Target, bacteriohemerythrin from Desulfocurvus: MPRIEWNDSLKLGVAKLDKQHEKLVGLMNDLFDACTQGRGADVVEEAIFEAHDYIDYHFTSEQRLMEEYEYPDLGEHVDEHDDYIVQAADDFAVLREGAGDEAREVLERLTGWWVEHIGGPDRGLADFLRAQGLK

Starting binder, a 120-residue nanobody (VHH): QVQLQESGGGLVQPGGSLRLSCAASGSVTDNADYGWYRQTPGNQRELVATIYSYGLTKYADSLKGRFTISRENAENTVYLQMNSLKPEDTAIYYCKYYTNKYYEDAAEYWGQGTQVTVSS

Here is the predicted structure of the unmutated complex.
């Protein structure tokens, strides 16, 4: 709910994904801290753009892995990524405007998504990749 | 290779409006970001606005509310709508195309610029 605790339960056993997921969790936590600790509009904006850039990179990296290994559920996985991006653009806009109580709900949506995505769809992908010999 | 062609500059009176266009061609992807920058003689280029691949935008603080950046991915074109123009907006406006910094093949490309002149 608030900050995401990075721990072994989030590790999927594919080094590239685990490294990127750890970085993502860190960026989501930075965004949470920037918004909730009153650090100022410039700090919030920087955290948003860092998160945006890394999310784009990470989703592209996963999609390339799914394409390379011909992952059967690629279409559904990409759809979840696209849905998140659309919602995140709106949520980032709310956070940039400093929307008070609404900002907390938006933060929980933006950050909470990752725990469920990593533990569900991304674990499915990681299990598939490990079965193909990737570690 | 990406090539950028700006257009839409010109002479305008204070308070007027202009719309700049930047058409990208070559190895263009939807994942790239675009920016508009401007430069006066003797100064470095300064950011005017950025539009990211999924529509998130950023503006220089002094220009917020007067300028709007937008993109049309089907035509690989980015626009800058400039309203309430002031003499200090006089500059050469450059389009920038770039891939995000986390990619190993990150690159940036610039257009040749289009002149905007605001004078009474």
């Amino acid at each position: 709910m608030p900050r995401i605790e990075w721990n072994d339960s989030l590790k999927l056993g594919v080094a590239k994904l685990d490294k990127q997921h750890e970085k993502l969790v860190g960026l989501m936590n930075d965004l949470f801290d920037a918004c909730t600790q009153g650090r100022g509009a410039d700090v919030v904006e920087e955290a948003i753009f860092e998160a945006h850039d890394y999310i784009d990179y990470h989703f592209t990296s996963e999609q390339r892995l799914m394409e390379e290994y011909e992952y059967p559920d690629l279409g559904e996985h990409v759809d979840e990524h696209d849905d998140y991006i659309v919602q995140a653009a709106d949520d980032f806009a709310v956070l940039r405007e400093g929307a008070g109580d609404e900002a907390r709900e938006v933060l929980e949506r933006l950050t909470g998504w990752w725990v469920e995505h990593i533990g569900g769809p991304d674990r499915g992908l990681a299990d598939f990749l490990r079965a193909q010999g990737l570690k | 290779q990406v090539q950028l062609q700006e257009s839409g500059g010109g002479l305008v009176q204070p308070g007027g409006s202009l719309r700049l266009s930047c058409a990208a061609s070559g190895s263009v992807t939807d994942n790239a970001d675009y920016g508009w920058y401007r430069q006066t003689p003797g100064n470095q280029r300064e950011l005017v606005a950025t539009i990211y691949s999924y529509g998130l935008t950023k503006y220089a603080d002094s220009l917020k509310g007067r300028f709007t950046i937008s993109r049309e991915n089907a035509e690989n074109t980015v626009y800058l709508q400039m309203n309430s123009l002031k003499p200090e907006d006089t500059a050469i406006y450059y389009c920038k195309y770039y891939t995000n910094k986390y990619y190993e093949d990150a690159a940036e490309y610039w257009g040749q610029g289009t002149q905007v002149t605001v004078s009474s």

The site lay on the target's helices, where acidic side chains mingled with aromatic ones. The binder's CDR2 rested against target F49, H52, D56 and I85, while CDR3 met target E50, D53, Y54, D56, Y57 and T60. Numbering is sequential along each chain and follows no antibody scheme. All structures and changes in binding were computed, not measured.

## Variant 1

The binder was changed by Y to R at position 52 (CDR2) and N to T at position 100 (CDR3), and strong impairment of binding was predicted. In the starting design, Y52 lay against target F49 and H52, while N100 hydrogen-bonded to target D56 and the backbone of D53. The variant could not be placed reliably. Threonine may have been too short to replace the amide, but either change could have been responsible.

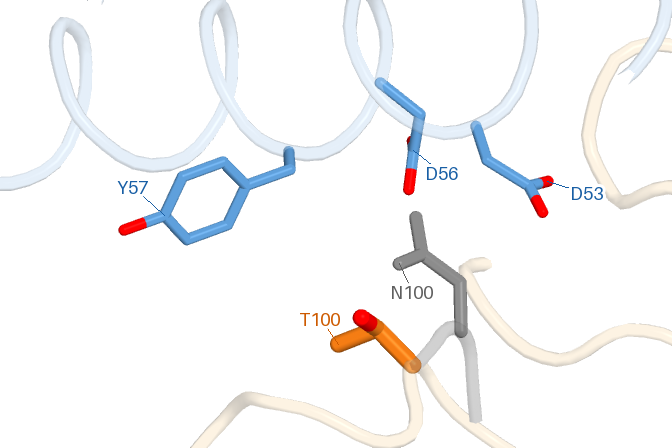
N to T at binder position 100, overlaid on the earlier pose, with the old side chain gray, the new one orange and target D53, D56 and Y57 blue. These views use one predicted model apiece and draw its polar contacts as dashes; a bond that most other predictions lack is treated as absent in the text.

## Variant 2

The predicted effect of N to V at position 100 and Y to H at position 102 was strongly negative. No dependable pose emerged. Valine cannot make the side-chain hydrogen bonds of N100, and histidine offers less surface than Y102, which had covered target D53, Y54 and Y57 and hydrogen-bonded to E50. Either loss might have unsettled CDR3.

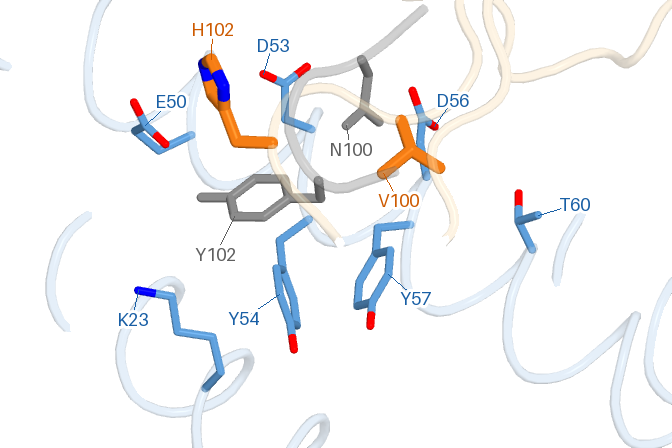
N to V at binder position 100 and Y to H at 102, with target E50, D53, Y54, D56 and Y57.

## Variant 3

S to H at position 53 with Y to L at position 54 gave a predicted improvement on the starting design. S53 had only grazed the target, whereas histidine reached target D56, packing against it and forming a hydrogen bond. Leucine kept the tyrosine's contacts with target D56 and I85 and added H52. CDR2 apparently fitted more closely, and both changes were carried forward as the current lead.

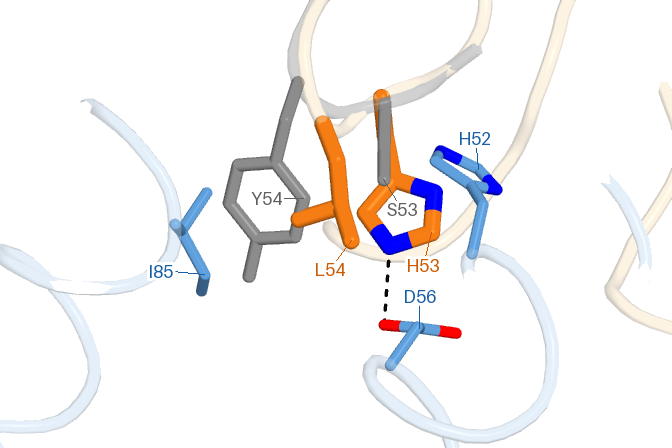
S to H at binder position 53 and Y to L at 54, with target H52, D56 and I85.

## Variant 4

L to Y at position 54 with Y to F at position 103 left predicted binding about where it was. The restored tyrosine matched leucine's packing and added a hydrogen bond to target D56. F103, lacking a hydroxyl, gave up hydrogen bonds to target D56 and T60 but stayed against Y57 and T60 and reached R64. Binder N100 stopped packing on target D53. Gains and losses may have cancelled, and the current lead stood.

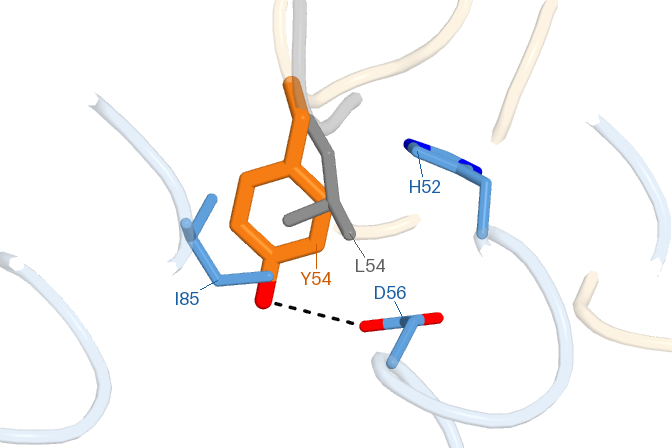
L to Y at binder position 54, with target H52, D56 and I85.

## Variant 5

When K to R at position 58 and Y to D at position 103 were introduced, predicted binding improved. Arginine kept lysine's contact with target F49 and added a salt bridge to E46, plausibly through its longer reach. D103 only brushed target Y57, surrendering the tyrosine's hydrogen bonds and packing. Elsewhere, binder N100 shifted its packing from target D53 to Y57, and binder H53 and L56 lost some packing. The salt bridge offered the likeliest explanation, though it was not tested alone. Both changes entered the current lead.

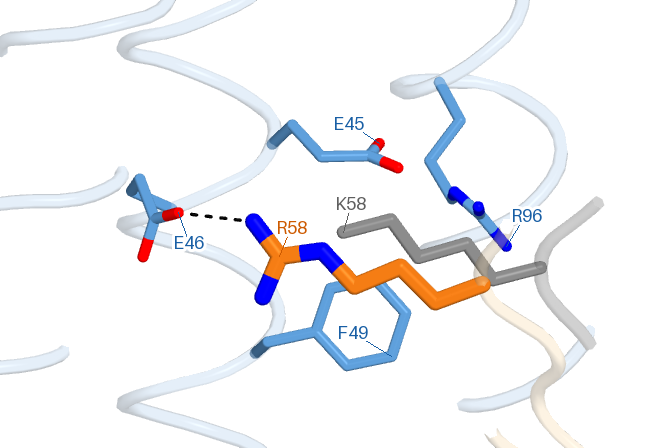
K to R at binder position 58, with target E45, E46, F49 and R96.

## Variant 6

The binder was changed by R to S at position 58 and Y to W at position 102, and severe impairment was predicted. The complex had no trustworthy arrangement. Serine lacks the length and charge to bridge to target E46, and tryptophan may have been too bulky for the tyrosine's place against target D53, Y54 and Y57.

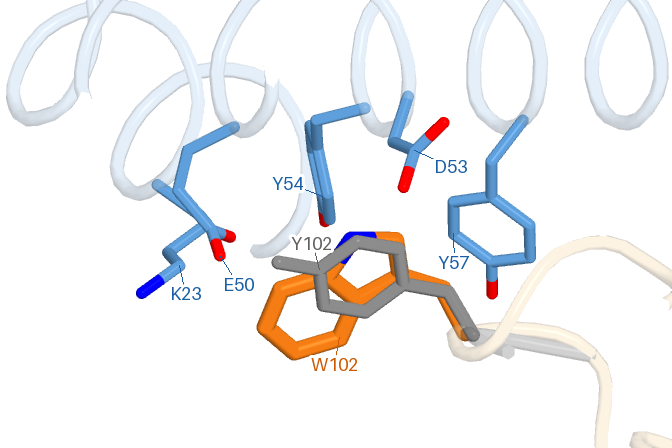
Y to W at binder position 102, with target E50, D53, Y54 and Y57.

## Variant 7

The effect of L to R at position 54 and L to Y at position 56 on modelled binding was negative. R54 formed a salt bridge with target D56 and hydrogen-bonded to its backbone and to T60. Y56 hydrogen-bonded to target H52 and reached I85 and A89, but left F49. Binder T57 also lost its backbone hydrogen bond to target R96. The new polar contacts seemingly did not repay the disturbance to CDR2, and both leucines were kept.

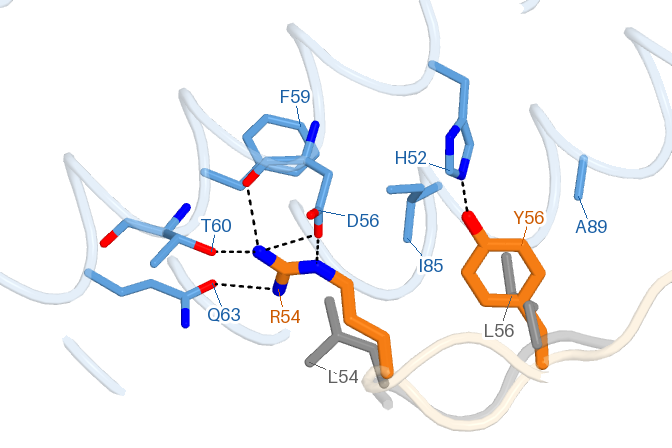
L to R at binder position 54 and L to Y at 56, with the old binder overlaid on the new pose near target H52, D56, T60, I85 and A89.

## Variant 8

Y to L at position 52 with Y to V at position 102 produced a large predicted regression from the current lead. The binder's position became uncertain. Smaller aliphatic groups had replaced the rings lying against target F49 and H52 and against target Y54 and Y57, probably leaving too little surface to fill one or both places.

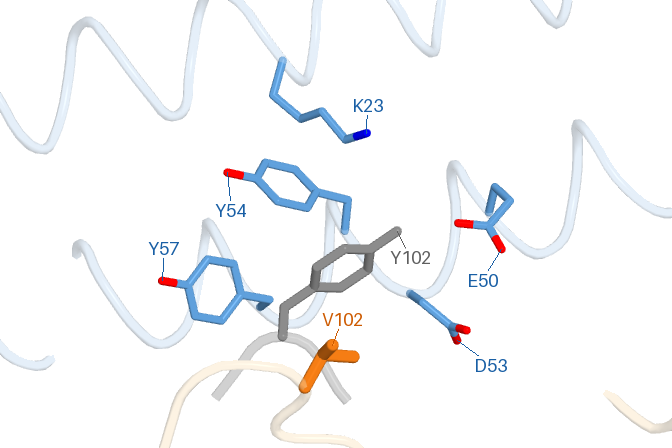
Y to V at binder position 102, overlaid on the earlier pose, with target E50, D53, Y54 and Y57.

## Variant 9

R to K at position 58 with N to F at position 100 was predicted to impair binding greatly. No credible pose was found. Lysine had been compatible with a defined interface in earlier designs, so suspicion fell more on phenylalanine, a bulky group unable to hydrogen-bond to target D53 or D56. Loss of the bridge to target E46 may have contributed.

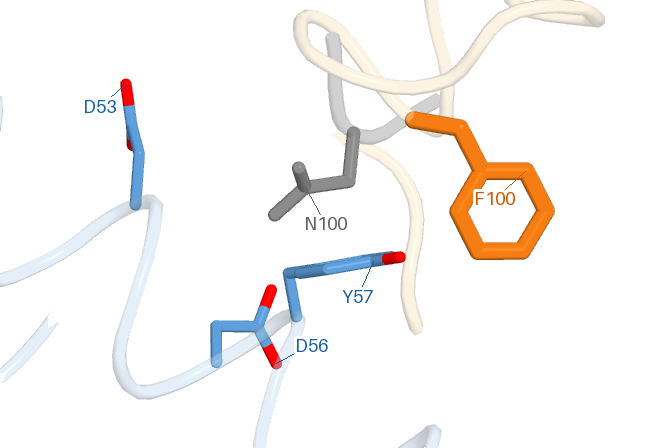
N to F at binder position 100, overlaid on the earlier pose, with target D53, D56 and Y57.

## Variant 10

When R to L at position 58 and D to T at position 103 were introduced, predicted binding weakened sharply. The variant had no reliable placement. D103 had made little contact, whereas R58 had engaged target E46 and F49, so removal of the positive charge seemed the more probable cause.

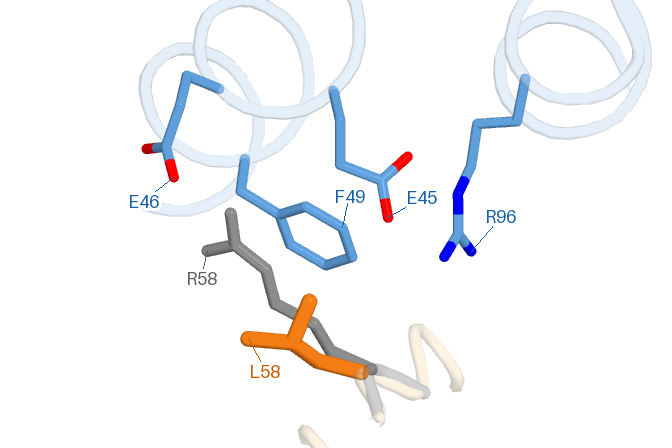
R to L at binder position 58, overlaid on the earlier pose, with target E45, E46, F49 and R96.

## Variant 11

The binder was changed by E to D at position 108, in CDR3, and marked impairment was predicted. Neither residue touched the target consistently. The only difference in contacts was that binder framework residue D61 no longer lay near the like-charged target D42, which should have done no harm. The contacts did not explain the result.

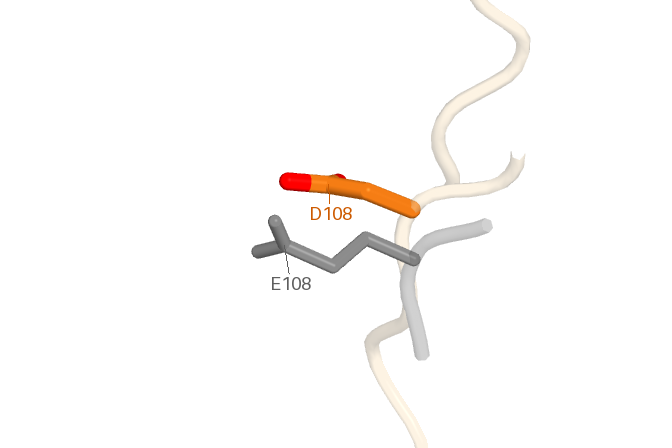
E to D at binder position 108, with no target residue close enough to be drawn.

## Variant 12

The computed effect of H to L at position 53 and N to H at position 100 was strongly negative. The pose was unresolved. Both original residues had hydrogen-bonded to target D56. Leucine cannot do so, and a histidine ring may not reproduce the geometry with which asparagine also reached the backbone of target D53.

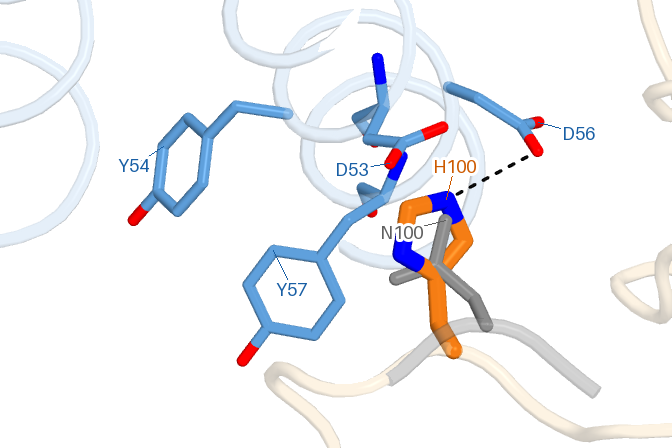
N to H at binder position 100, with target D53, Y54, D56 and Y57.

## Variant 13

T to L at position 57 gave no appreciable predicted change from the current lead. This CDR2 residue hydrogen-bonded to target R96 through its backbone both before and after, which probably explains why the side chain mattered little. Threonine was retained.

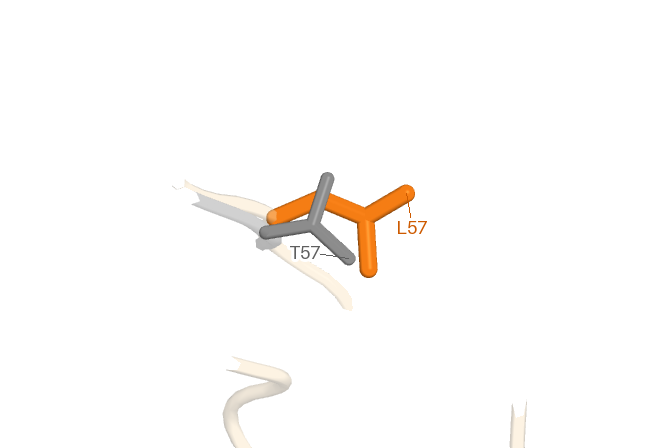
T to L at binder position 57, with no target residue close enough to be drawn.

## Variant 14

R to S at position 58, made alone, was predicted to impair binding severely. Serine only skimmed target E45, losing both the salt bridge to E46 and the packing on F49. Renewed packing of binder H53 on target D56 did not compensate. This isolated the value of R58 and meant that the result of variant 6 could not be pinned on tryptophan.

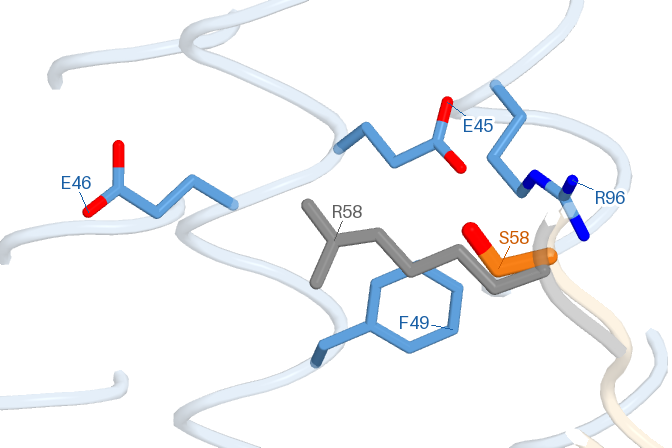
R to S at binder position 58, with target E45, E46, F49 and R96.

## Variant 15

When A to V at position 107 was introduced, predicted binding improved. Neither side chain made lasting contact with the target, although binder H53 regained its packing on target D56. Valine may have steadied CDR3, but the contacts gave no clear explanation. The change joined the current lead.

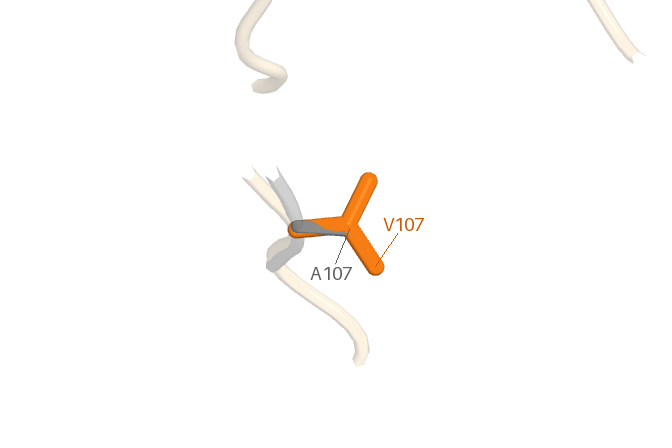
A to V at binder position 107, with no target residue close enough to be drawn.

## Variant 16

The binder was changed by Y to R at position 52 and Y to F at position 102, and enhanced binding was predicted. Arginine preserved the packing on target F49 and H52 and added a salt bridge to target D53, perhaps offsetting binder D33, which now lay close to that same carboxylate. Phenylalanine lost the hydrogen bond to target E50 but still covered D53, Y54 and Y57, suggesting that the ring mattered more than the hydroxyl. Both changes were carried forward. Tolerance of R52 here pointed to T100 as the problem in variant 1, although the backgrounds differed.

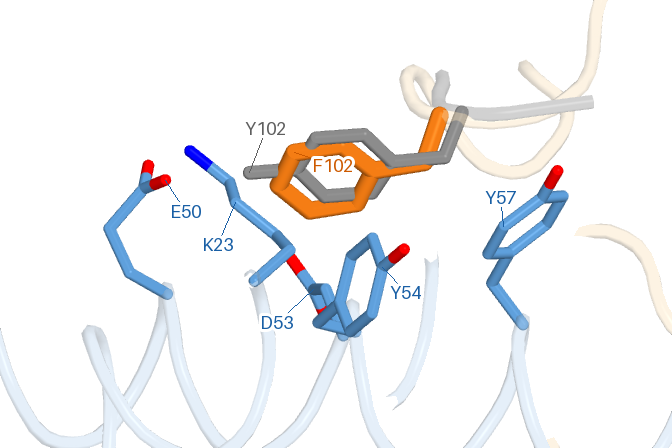
Y to F at binder position 102, with target E50, D53, Y54 and Y57.

## Variant 17

The predicted effect of L to Y at position 56 and R to F at position 58 was strongly negative. The pose shifted, with Y56 against target H52 and A89, F58 against target R96, and the bridge to E46 gone. Binder positions 52, 56 and 58 all left target F49, and binder H53 lost its hydrogen bond to target D56. New salt bridges, from binder D30 to target R64 and binder R52 to target D56, apparently could not make up for these losses.

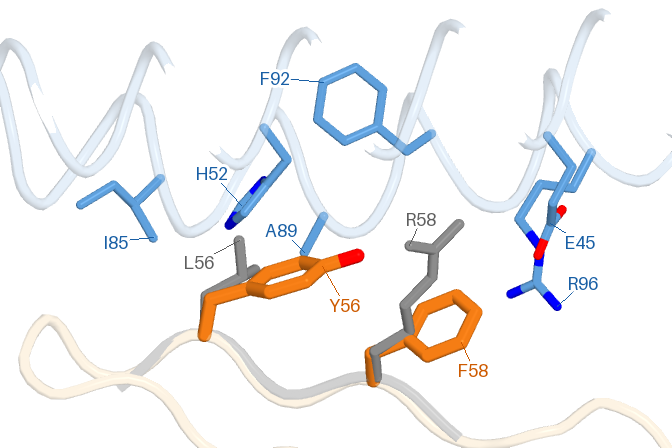
L to Y at binder position 56 and R to F at 58, with the old binder overlaid on the new pose near target H52, A89 and R96.

## Final design

The best design was variant 16: QVQLQESGGGLVQPGGSLRLSCAASGSVTDNADYGWYRQTPGNQRELVATIRHLGLTRYADSLKGRFTISRENAENTVYLQMNSLKPEDTAIYYCKYYTNKFDEDAVEYWGQGTQVTVSS

It differed from the start by R52, H53, L54, R58, F102, D103 and V107, and was predicted to bind far better, with a confidently modelled interface. In the final model, binder D103 formed a salt bridge with target R64, and binder N100 kept its hydrogen bond to the backbone of target D53 but not to D56.

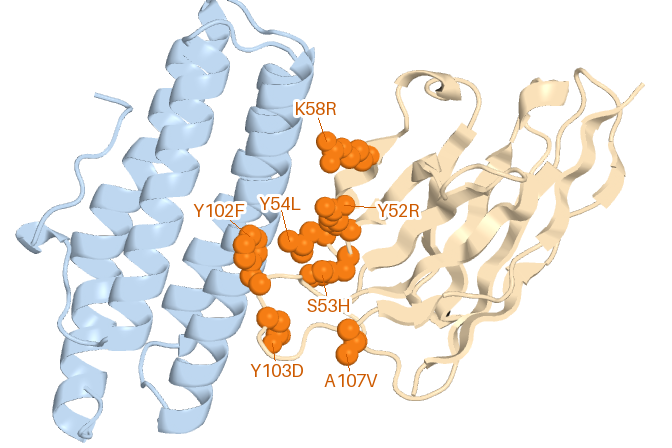
The final complex, with the target pale blue, the binder pale orange and side chains that differ from the start as orange spheres.

## What the predictions favored

The predictions favored long, positively charged side chains facing the target's carboxylates: binder R58 at E46, R52 at D53 and K101 at E50. Both arginines also packed on target F49. R58 had the firmest support, whereas K101 was never varied. The rest of CDR2 was best served by histidine at 53 to hydrogen-bond with target D56, leucine at 54 against I85 (tyrosine also seemed acceptable) and leucine at 56 against F49 and H52. Position 57 acted through its backbone.

In CDR3, the models favored asparagine at 100 and a phenylalanine or tyrosine ring at 102 against target Y54 and Y57. Every other replacement at these positions came with loss of a reliable pose, though always alongside a second change. Position 103 was more permissive, and V107 and E108 were preferred despite making no steady contact.

The predictions argued against short or uncharged residues at 58, against replacing N100, and against extra polar contacts gained at the cost of packing on target F49.